The target is an acylphosphatase from Coriobacteriia, possibly just one domain of the protein, and the binder is a nanobody. Every structure here is computed, and every effect on binding is a prediction rather than a measurement.

Target sequence: MFWRRGERRQAAAAESIADLIREARGGGSPEPEPVAPTTDADGNLILRRRYRYVGEVQGVGFRWTSQRIAEELGLTGWVRNEDDGSVTLVLQGSQDQLGAFATRLAETLARYARYTVADRVDEPPVASETDFRVRY

Starting nanobody: DVQLQASGGGSVQAGGSLRLSCVASQNLFRIRLMGWYRQVPGSQRERVALIDGSDTKYAGSVEGRFTISRDNAKNSIYLQMNNLKPEDSAVYYCRAFYRGSYWGQGTQVTVSS

The predicted pose of the binder on its target:
């Protein structure tokens, strides 16, 4: 399944992110057992992913941009600047929402910042989470 | 909330064409991500096509035959389905993502040999 480009040139980043997570898988633990999928009331798969973004990610509007895009799409989660200069981002929603988030984030920030995802971890969904927050 | 109304389903012979329409209750300038999904009895809904602004994405089984498009002035998205095959028979649903996720009612597409 491939995005057909309208005006965008960043579709390859989503595949790179998946590759990075595979390589970084949990810092040395055996790969986790597959977890049964969680679905919403309509049967849609619900995913929760934690990302660690590195590069020019602080002071460039990353957290504000992340909050705006997540709210527009209906994703829940949170974003936080870390003391080492990285940004931790947690997103929860459908695969299609997560893909759109990555594309829109890159579209918005590509002129201002260079960054990459250092790791991605799948987490169990948090059913009580109803918003997206900036954490400190 | 977004309300979605899908229409345009029907019966056609293999090789034929259909065009599905989905009208949204809200201004599509604010709803960038929408899509078409389909479901056969006993299976999960599967993604057929997505549109995010001007970018599109298709299931491999329909690429080259189906085209998703949007007309923001009419608050609508469309699915042009050409060269239909019996395996395209399903209930088709539109979906919008705007501060959440919303489904339209299904429209039946039946393709006979």
């Amino acid at each position: 399944m491939f995005w057909r480009r309208g005006e965008r040139r960043q579709a390859a980043a989503a595949e790179s992110i998946a590759d990075l997570i595979r390589e970084a898988r949990g810092g040395g633990s055996p790969e986790p057992e597959p977890v049964a999928p969680t679905t919403d009331a309509d049967g849609n798969l619900i995913l929760r992913r934690r990302y660690r973004y590195v590069g020019e990610v602080q002071g460039v509007g990353f957290r504000w941009t992340s909050q705006r895009i997540a709210e527009e799409l209906g994703l829940t989660g949170w974003v936080r600047n870390e003391d080492d200069g990285s940004v931790t981002l947690v997103l929860q929603g459908s695969q299609d929402q997560l893909g759109a988030f990555a594309t829109r984030l890159a579209e918005t920030l590509a002129r201002y910042a260079r960054y990459t995802v250092a790791d991605r971890v799948d987490e169990p969904p948090v059913a009580s989470e109803t918003d997206f927050r900036v954490r400190y | 909330d977004v309300q979605l109304q899908a229409s345009g389903g029907g019966s056609v012979q293999a090789g034929g064409s259909l065009r599905l329409s989905c009208v949204a209750s809200q201004n599509l300038f604010r709803i960038r991500l929408m899509g078409w999904y389909r479901q056969v009895p006993g299976s999960q809904r599967e993604r057929v096509a997505l549109i995010d602004g001007s970018d599109t994405k298709y299931a491999g089984s329909v690429e080259g035959r189906f085209t998703i498009s949007r007309d923001n002035a009419k608050n609508s998205i469309y699915l042009q389905m050409n060269n239909l095959k019996p395996e395209d028979s399903a209930v088709y649903y539109c979906r919008a993502f705007y501060r959440g996720s919303y489904w339209g009612q299904g429209t039946q597409v039946t393709v006979s040999s």

Numbering runs sequentially along each chain, without an antibody scheme. The nanobody sits against the target helix carrying Asp96, Ala100, Arg104 and Glu107. Its framework residues Tyr37 and Arg47 engage Asp96, while CDR1 lies over the helix and CDR3 reaches the target's Glu72. CDR2 forms a salt bridge with Arg104 and also contacts the target's N-terminal residues.

Each candidate changes the binder and is compared with the template, the best design so far.

## Candidate 1: position 55

The first change, p.Asp55Lys, replaces a CDR2 aspartate that hydrogen-bonds to the backbone of the target's Gly6. In the computational screen, it is predicted to strengthen binding, and it is carried forward. The pose shifts, and Lys55 packs against the target's Glu107 in a salt bridge. A long, positive side chain plausibly suits this acidic spot on the helix.

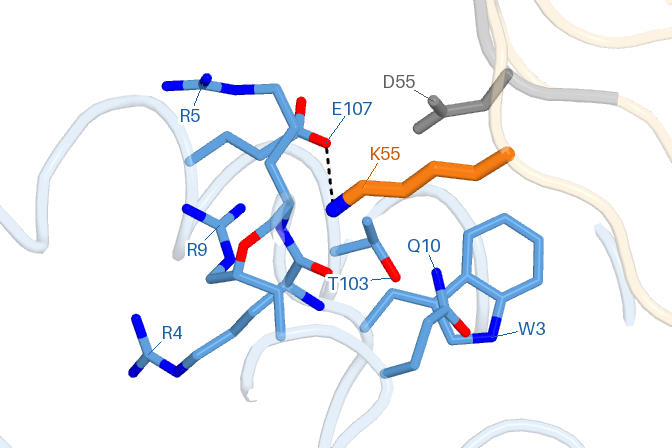
p.Asp55Lys near the target's Thr103, Glu107 and N-terminal residues, with the old side chain gray, the new one orange and target residues blue. Only one of the repeated predictions is pictured each time, with dashes for its possible hydrogen bonds; the text goes by what most predictions agree on, which may be fewer bonds.

## Candidate 2: position 101

In CDR3, p.Ser101Asp replaces a serine with no lasting target contact. This likely makes a tighter binder, and it joins the template. The pose moves again, and Asp101 hydrogen-bonds to the target's Asn44. That bond may outweigh two apparent costs: Asp101 lies near the target's negative Asp40, and the binder's Arg32 loses its salt bridge to Glu107.

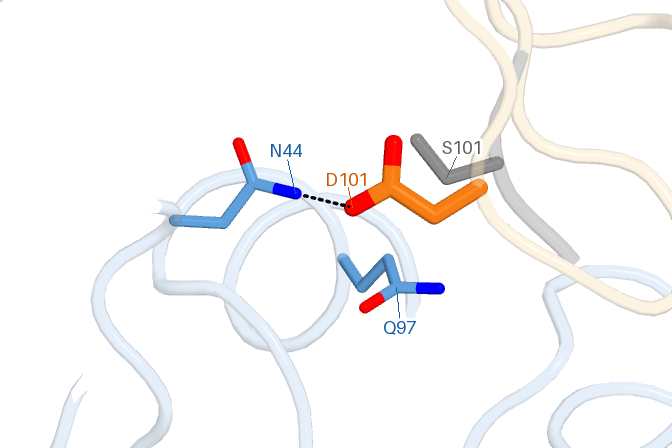
p.Ser101Asp with the target's Asn44 and Gln97.

## Candidate 3: positions 50 and 57

Both changes in p.Leu50Arg + p.Lys57Asp fall in CDR2. Leu50 packs against the target's Asp96, while Lys57 by now has no steady partner. With the pair, the binder is predicted to bind far more weakly, and the template stays. No reliable pose emerges. Arginine could crowd Asp96 despite the attractive charge, but the aspartate could equally be responsible.

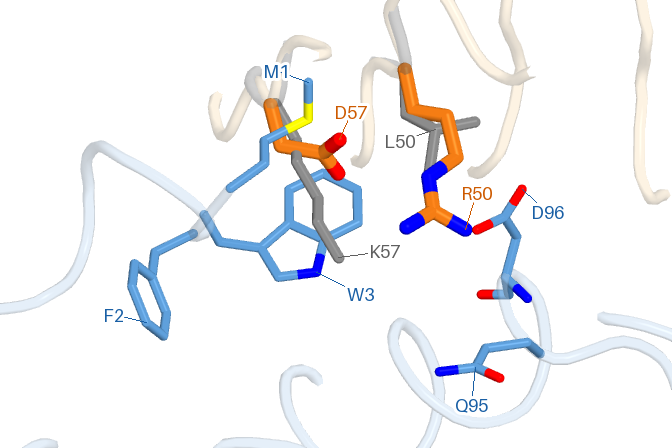
p.Leu50Arg + p.Lys57Asp laid onto the template's pose, with the target's Met1, Phe2, Trp3, Gln95 and Asp96.

## Candidate 4: positions 59 and 99

In p.Ala59Glu + p.Arg99Gly, the CDR2 alanine has no regular contact, and the CDR3 arginine makes a backbone-to-backbone hydrogen bond with the target's Glu72. Checked in silico, this looks like a large downgrade and is dropped. The complex cannot be modelled with confidence. Glycine may loosen the loop, though the added negative charge cannot be excluded.

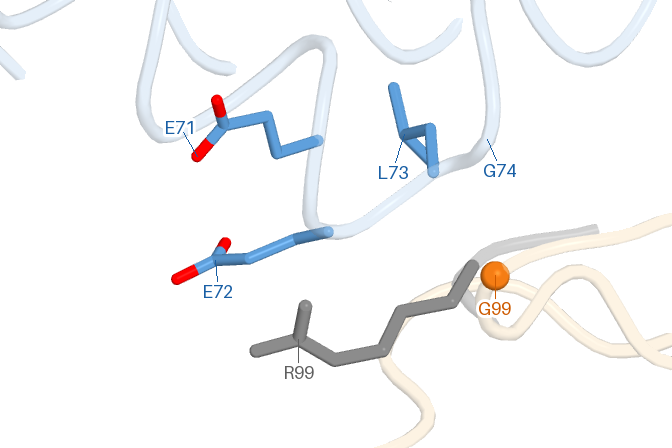
p.Arg99Gly laid onto the template's pose, beside target residues Glu71 to Gly74.

## Candidate 5: positions 33 and 101

Next comes p.Leu33Arg + p.Asp101Gln. Leu33 in CDR1 rests on the target's Leu73 and Ala100, and Asp101 bonds to Asn44. Predicted affinity decreases sharply, so neither change is kept. The binder finds no dependable placement. Putting a charge on a hydrophobic patch is probably costly, and replacing Asp101 may contribute.

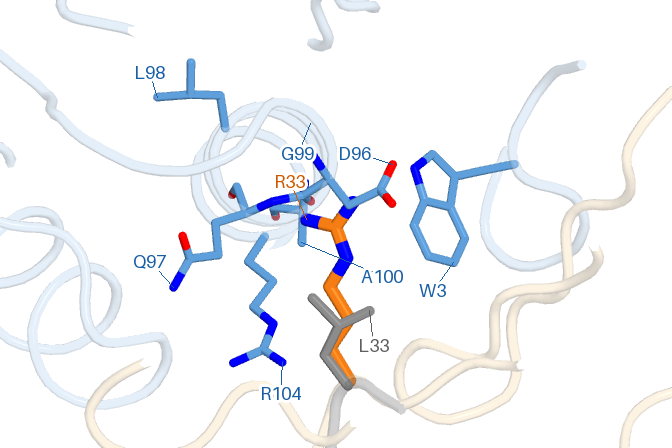
p.Leu33Arg laid onto the template's pose, near the target's Asp96, Ala100 and Arg104.

## Candidate 6: positions 52 and 97

The pair p.Asp52Glu + p.Phe97Leu alters CDR2's salt bridge to the target's Arg104 and a CDR3 ring lying against Asp96 and Gln97. The template is expected to remain by far the better binder. The candidate's pose is unresolved. Both changes are conservative, suggesting that reach or shape matters at one or both sites.

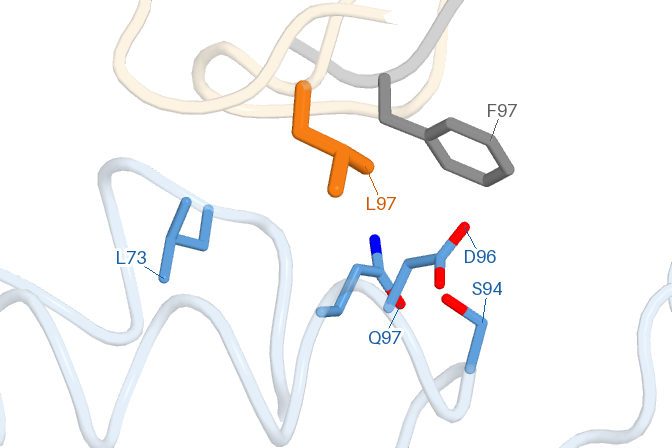
p.Phe97Leu with the target's Leu73, Ser94, Asp96 and Gln97.

## Candidate 7: position 98

Tyr98 in CDR3, replaced in p.Tyr98Asn, only grazes the target's Glu72 and Leu73. The screen predicts much weaker binding, and the tyrosine stays. No trustworthy pose results, which such faint contacts do not explain. The ring may support the loop between the binder's Phe97 and Arg99.

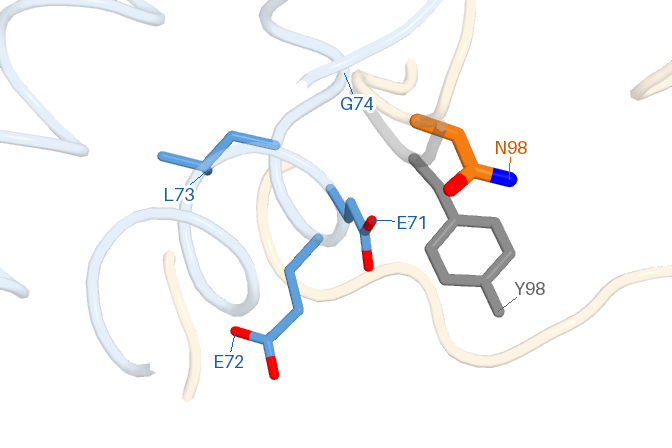
p.Tyr98Asn beside target residues Glu71 to Gly74.

## Candidate 8: position 58

With p.Tyr58Phe, a hydroxyl comes off a CDR2 residue that no longer has a steady target contact. The binder is likely neither tighter nor looser, and the template is retained. Phe58 is equally unengaged, so the hydroxyl seems dispensable. Elsewhere, Asp101 no longer sits close to the target's Asp40, with no evident benefit.

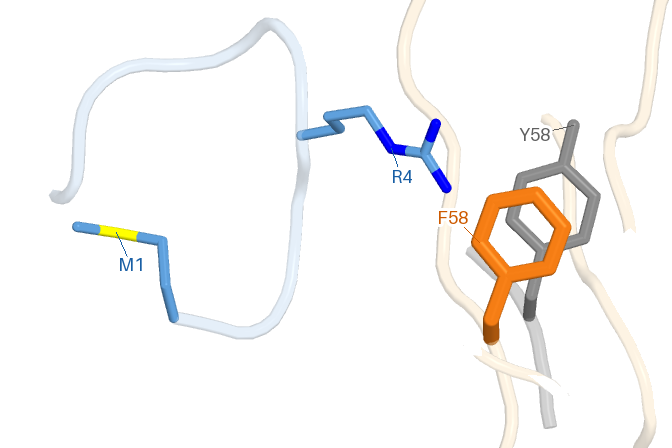
p.Tyr58Phe with the target's Met1 and Arg4.

## Candidate 9: positions 32 and 33

In CDR1, p.Arg32Leu + p.Leu33Phe replaces an arginine pressed against the target's like-charged Arg104 and the leucine on Leu73 and Ala100. The modelled binder binds much more weakly and is set aside. Its placement is uncertain. Phenylalanine may be too bulky for the patch, although Leu32 has no separate test.

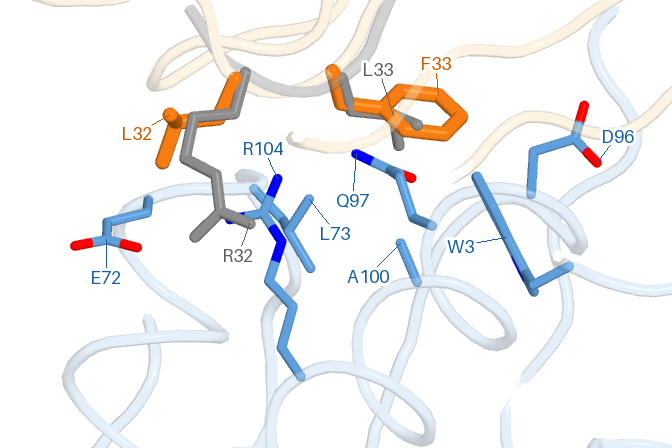
p.Arg32Leu + p.Leu33Phe laid onto the template's pose, near the target's Leu73, Ala100 and Arg104.

## Candidate 10: positions 32 and 57

In p.Arg32Met + p.Lys57Ile, nonpolar side chains replace the arginine beside the target's Arg104 and the unengaged CDR2 lysine. In silico this looks like an upgrade, and both changes enter the template. Met32 just brushes Arg104, the binder's Ile31 gains a backbone hydrogen bond to that arginine, and Ile57 packs on the target's Arg25. Relieved repulsion and new packing are both plausible causes, and their shares cannot be separated.

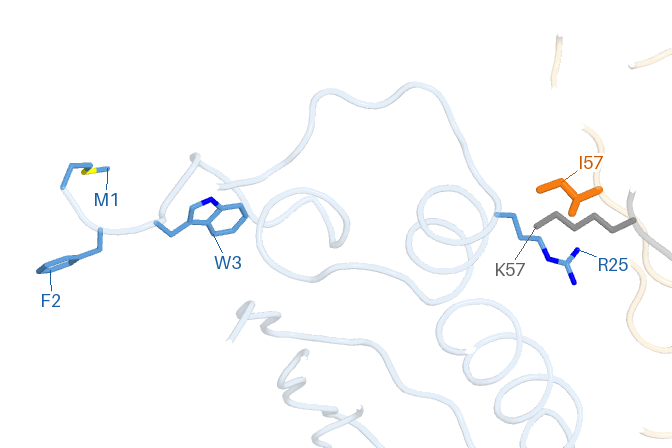
p.Lys57Ile with the target's Met1, Phe2, Trp3 and Arg25.

## Candidate 11: position 101

The change p.Asp101Gly removes the side chain that bonds to the target's Asn44 near Asp40. Computed affinity falls steeply, so aspartate is retained. The pose shifts, Gly101 holds no steady contact, and the binder's Arg95 also loses a hydrogen bond it has been making to Asn44. Asp101 may therefore help organize this corner of the interface.

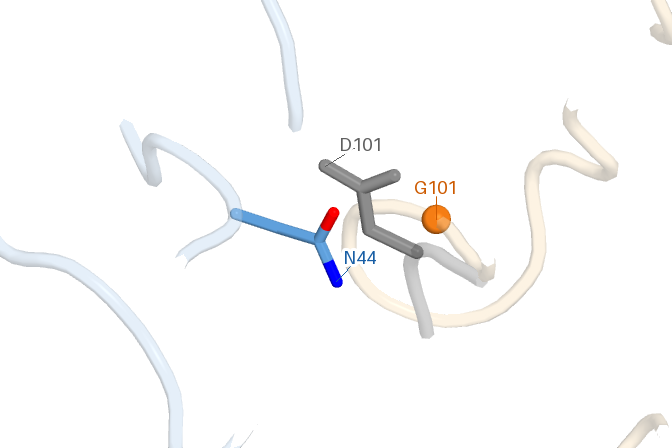
p.Asp101Gly and the target's Asn44, with the old binder laid onto the new pose.

## Candidate 12: positions 95 and 101

In p.Arg95His + p.Asp101Glu, both CDR3 residues being replaced hydrogen-bond to the target's Asn44. The template is predicted to bind far better and stays in place. No convincing complex forms in the model. Histidine is shorter than arginine and glutamate longer than aspartate, so either could spoil the bonding geometry.

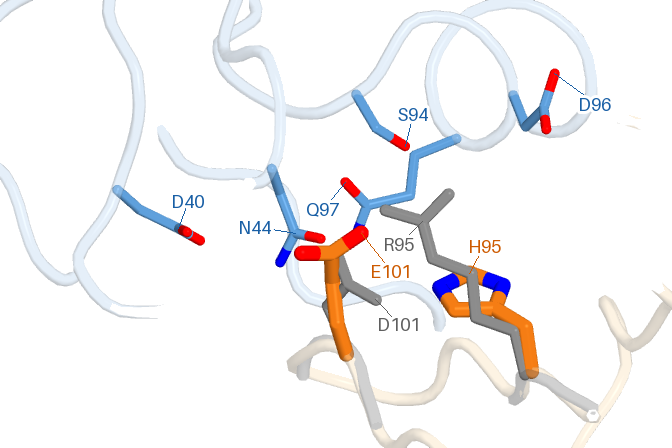
p.Arg95His + p.Asp101Glu laid onto the template's pose, near the target's Asp40, Asn44 and Gln97.

## Candidate 13: positions 50 and 95

With p.Leu50Val + p.Arg95Met, the changes fall on the leucine against the target's Asp96 and the arginine bonded to Asn44. The screen predicts a large loss of binding, and the pair is discarded. The pose is again undetermined. Valine has less reach and methionine cannot donate arginine's hydrogen bond; either might account for the loss.

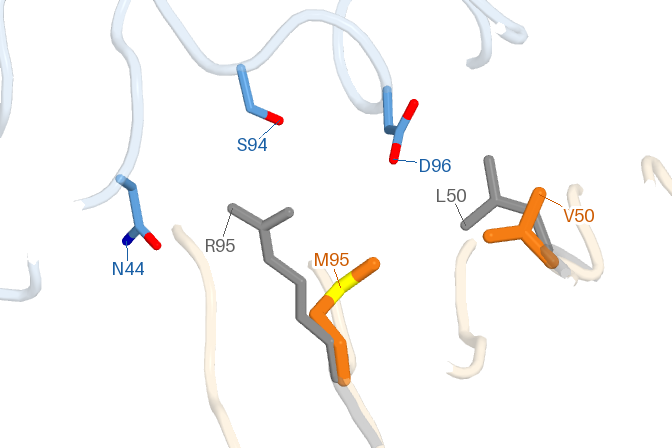
p.Leu50Val + p.Arg95Met laid onto the template's pose, with the target's Asn44, Ser94 and Asp96.

## Candidate 14: position 57

Here p.Ile57Asp replaces the isoleucine packed on the target's Arg25. This likely gives a much looser binder, so isoleucine remains. Although a salt bridge might seem available, no credible pose appears. The site seems to prefer nonpolar packing to a short carboxylate, and Asp57 may also have hurt candidate 3.

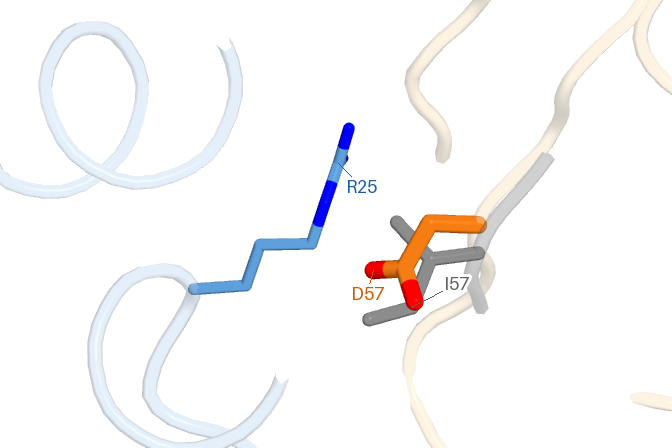
p.Ile57Asp beside the target's Arg25.

## Candidate 15: position 101

The change p.Asp101Asn neutralizes the residue bonded to the target's Asn44 and close to Asp40, while keeping its size. The binder is expected to bind far more weakly, and the template stands. In a shifted pose, Asn101 lacks the Asn44 bond and only skims the target's Ser94 and Gln97. The carboxylate itself appears to matter, despite its acidic neighbour.

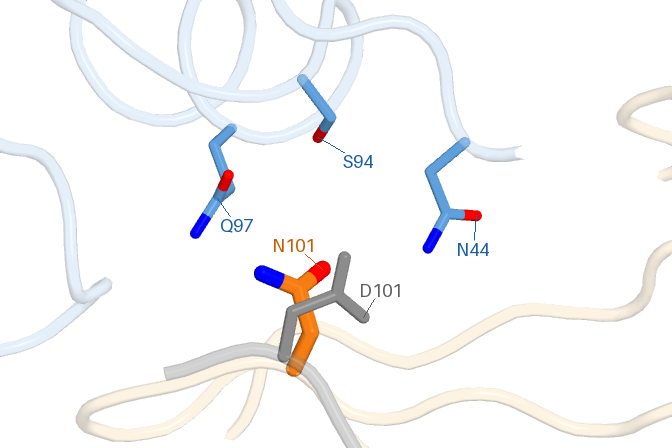
p.Asp101Asn with the target's Asn44, Ser94 and Gln97.

## Candidate 16: position 52

In p.Asp52Phe, an aromatic ring replaces the aspartate paired with the target's Arg104. Computationally this looks like a major downgrade, and it is not adopted. No pose can be assigned reliably. Phenylalanine cannot make the salt bridge and adds bulk, both likely costs.

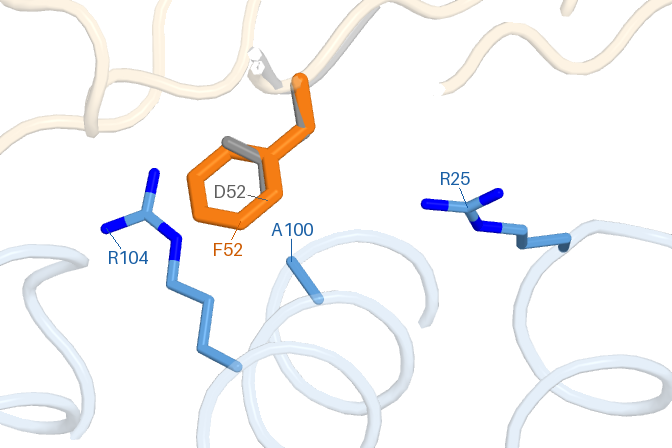
p.Asp52Phe laid onto the template's pose, with the target's Arg25, Ala100 and Arg104.

## Candidate 17: position 99

The change p.Arg99Tyr swaps the side chain of the residue whose backbone bonds to the target's Glu72. Predicted affinity drops heavily, leaving the template unchanged. The model settles on no clear pose. A backbone bond alone does not explain this, since tyrosine could also make it. Arginine may shape the loop or complement the target's acidic Glu71 and Glu72, which would also fit candidate 4.

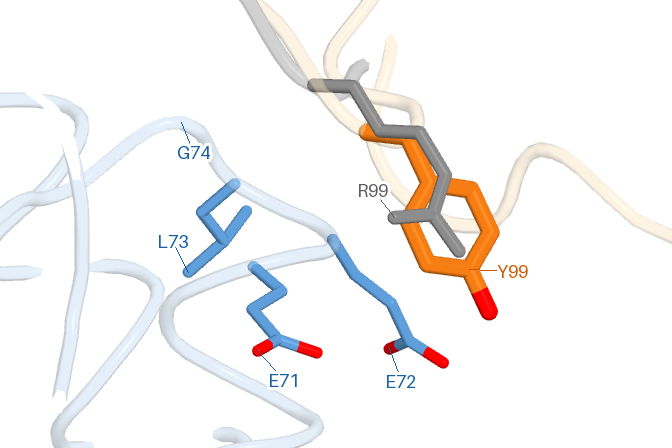
p.Arg99Tyr beside target residues Glu71 to Gly74.

## What the target wants

The best design is candidate 10, carrying p.Arg32Met + p.Asp55Lys + p.Lys57Ile + p.Ser101Asp. It is predicted to bind far better than the start, with a confidently modelled interface.

Final nanobody: DVQLQASGGGSVQAGGSLRLSCVASQNLFRIMLMGWYRQVPGSQRERVALIDGSKTIYAGSVEGRFTISRDNAKNSIYLQMNNLKPEDSAVYYCRAFYRGDYWGQGTQVTVSS

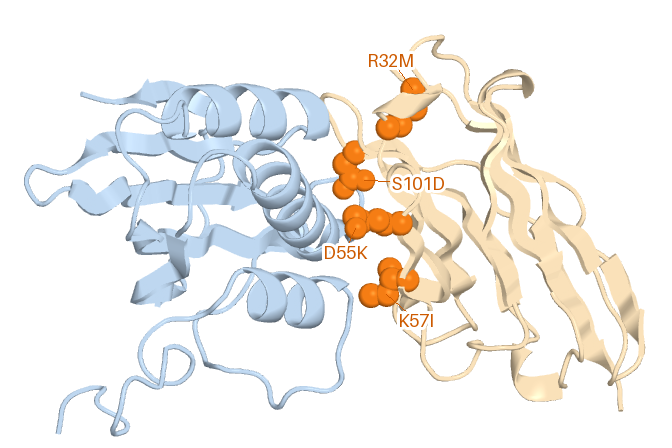
The whole final complex, with the target pale blue, the binder pale orange and side chains that differ from the start as orange spheres.

The predictions favor matched charges along the target helix, with the binder's Asp52 on Arg104 and Lys55 on Glu107. The target's Asp96 is held by Tyr37 and Arg47, neither varied here, and flanked by Leu50 and Phe97, while Leu33 covers Leu73 and Ala100. Support for the two leucines and Phe97 comes only from paired changes. Methionine at 32 and isoleucine at 57 are favored together, the latter packing on the target's Arg25.

In CDR3, the models favor keeping Tyr98 and Arg99 by the target's Glu72, and specifically aspartate at 101, which joins the binder's Arg95 and Trp103 in bonding to Asn44. They argue against aspartate at 57, an aromatic ring at 52 or 99, and shrinking or neutralizing Asp101. More tentatively, they disfavor charge or extra bulk at 33 and a positive residue at 32 beside the target's Arg104.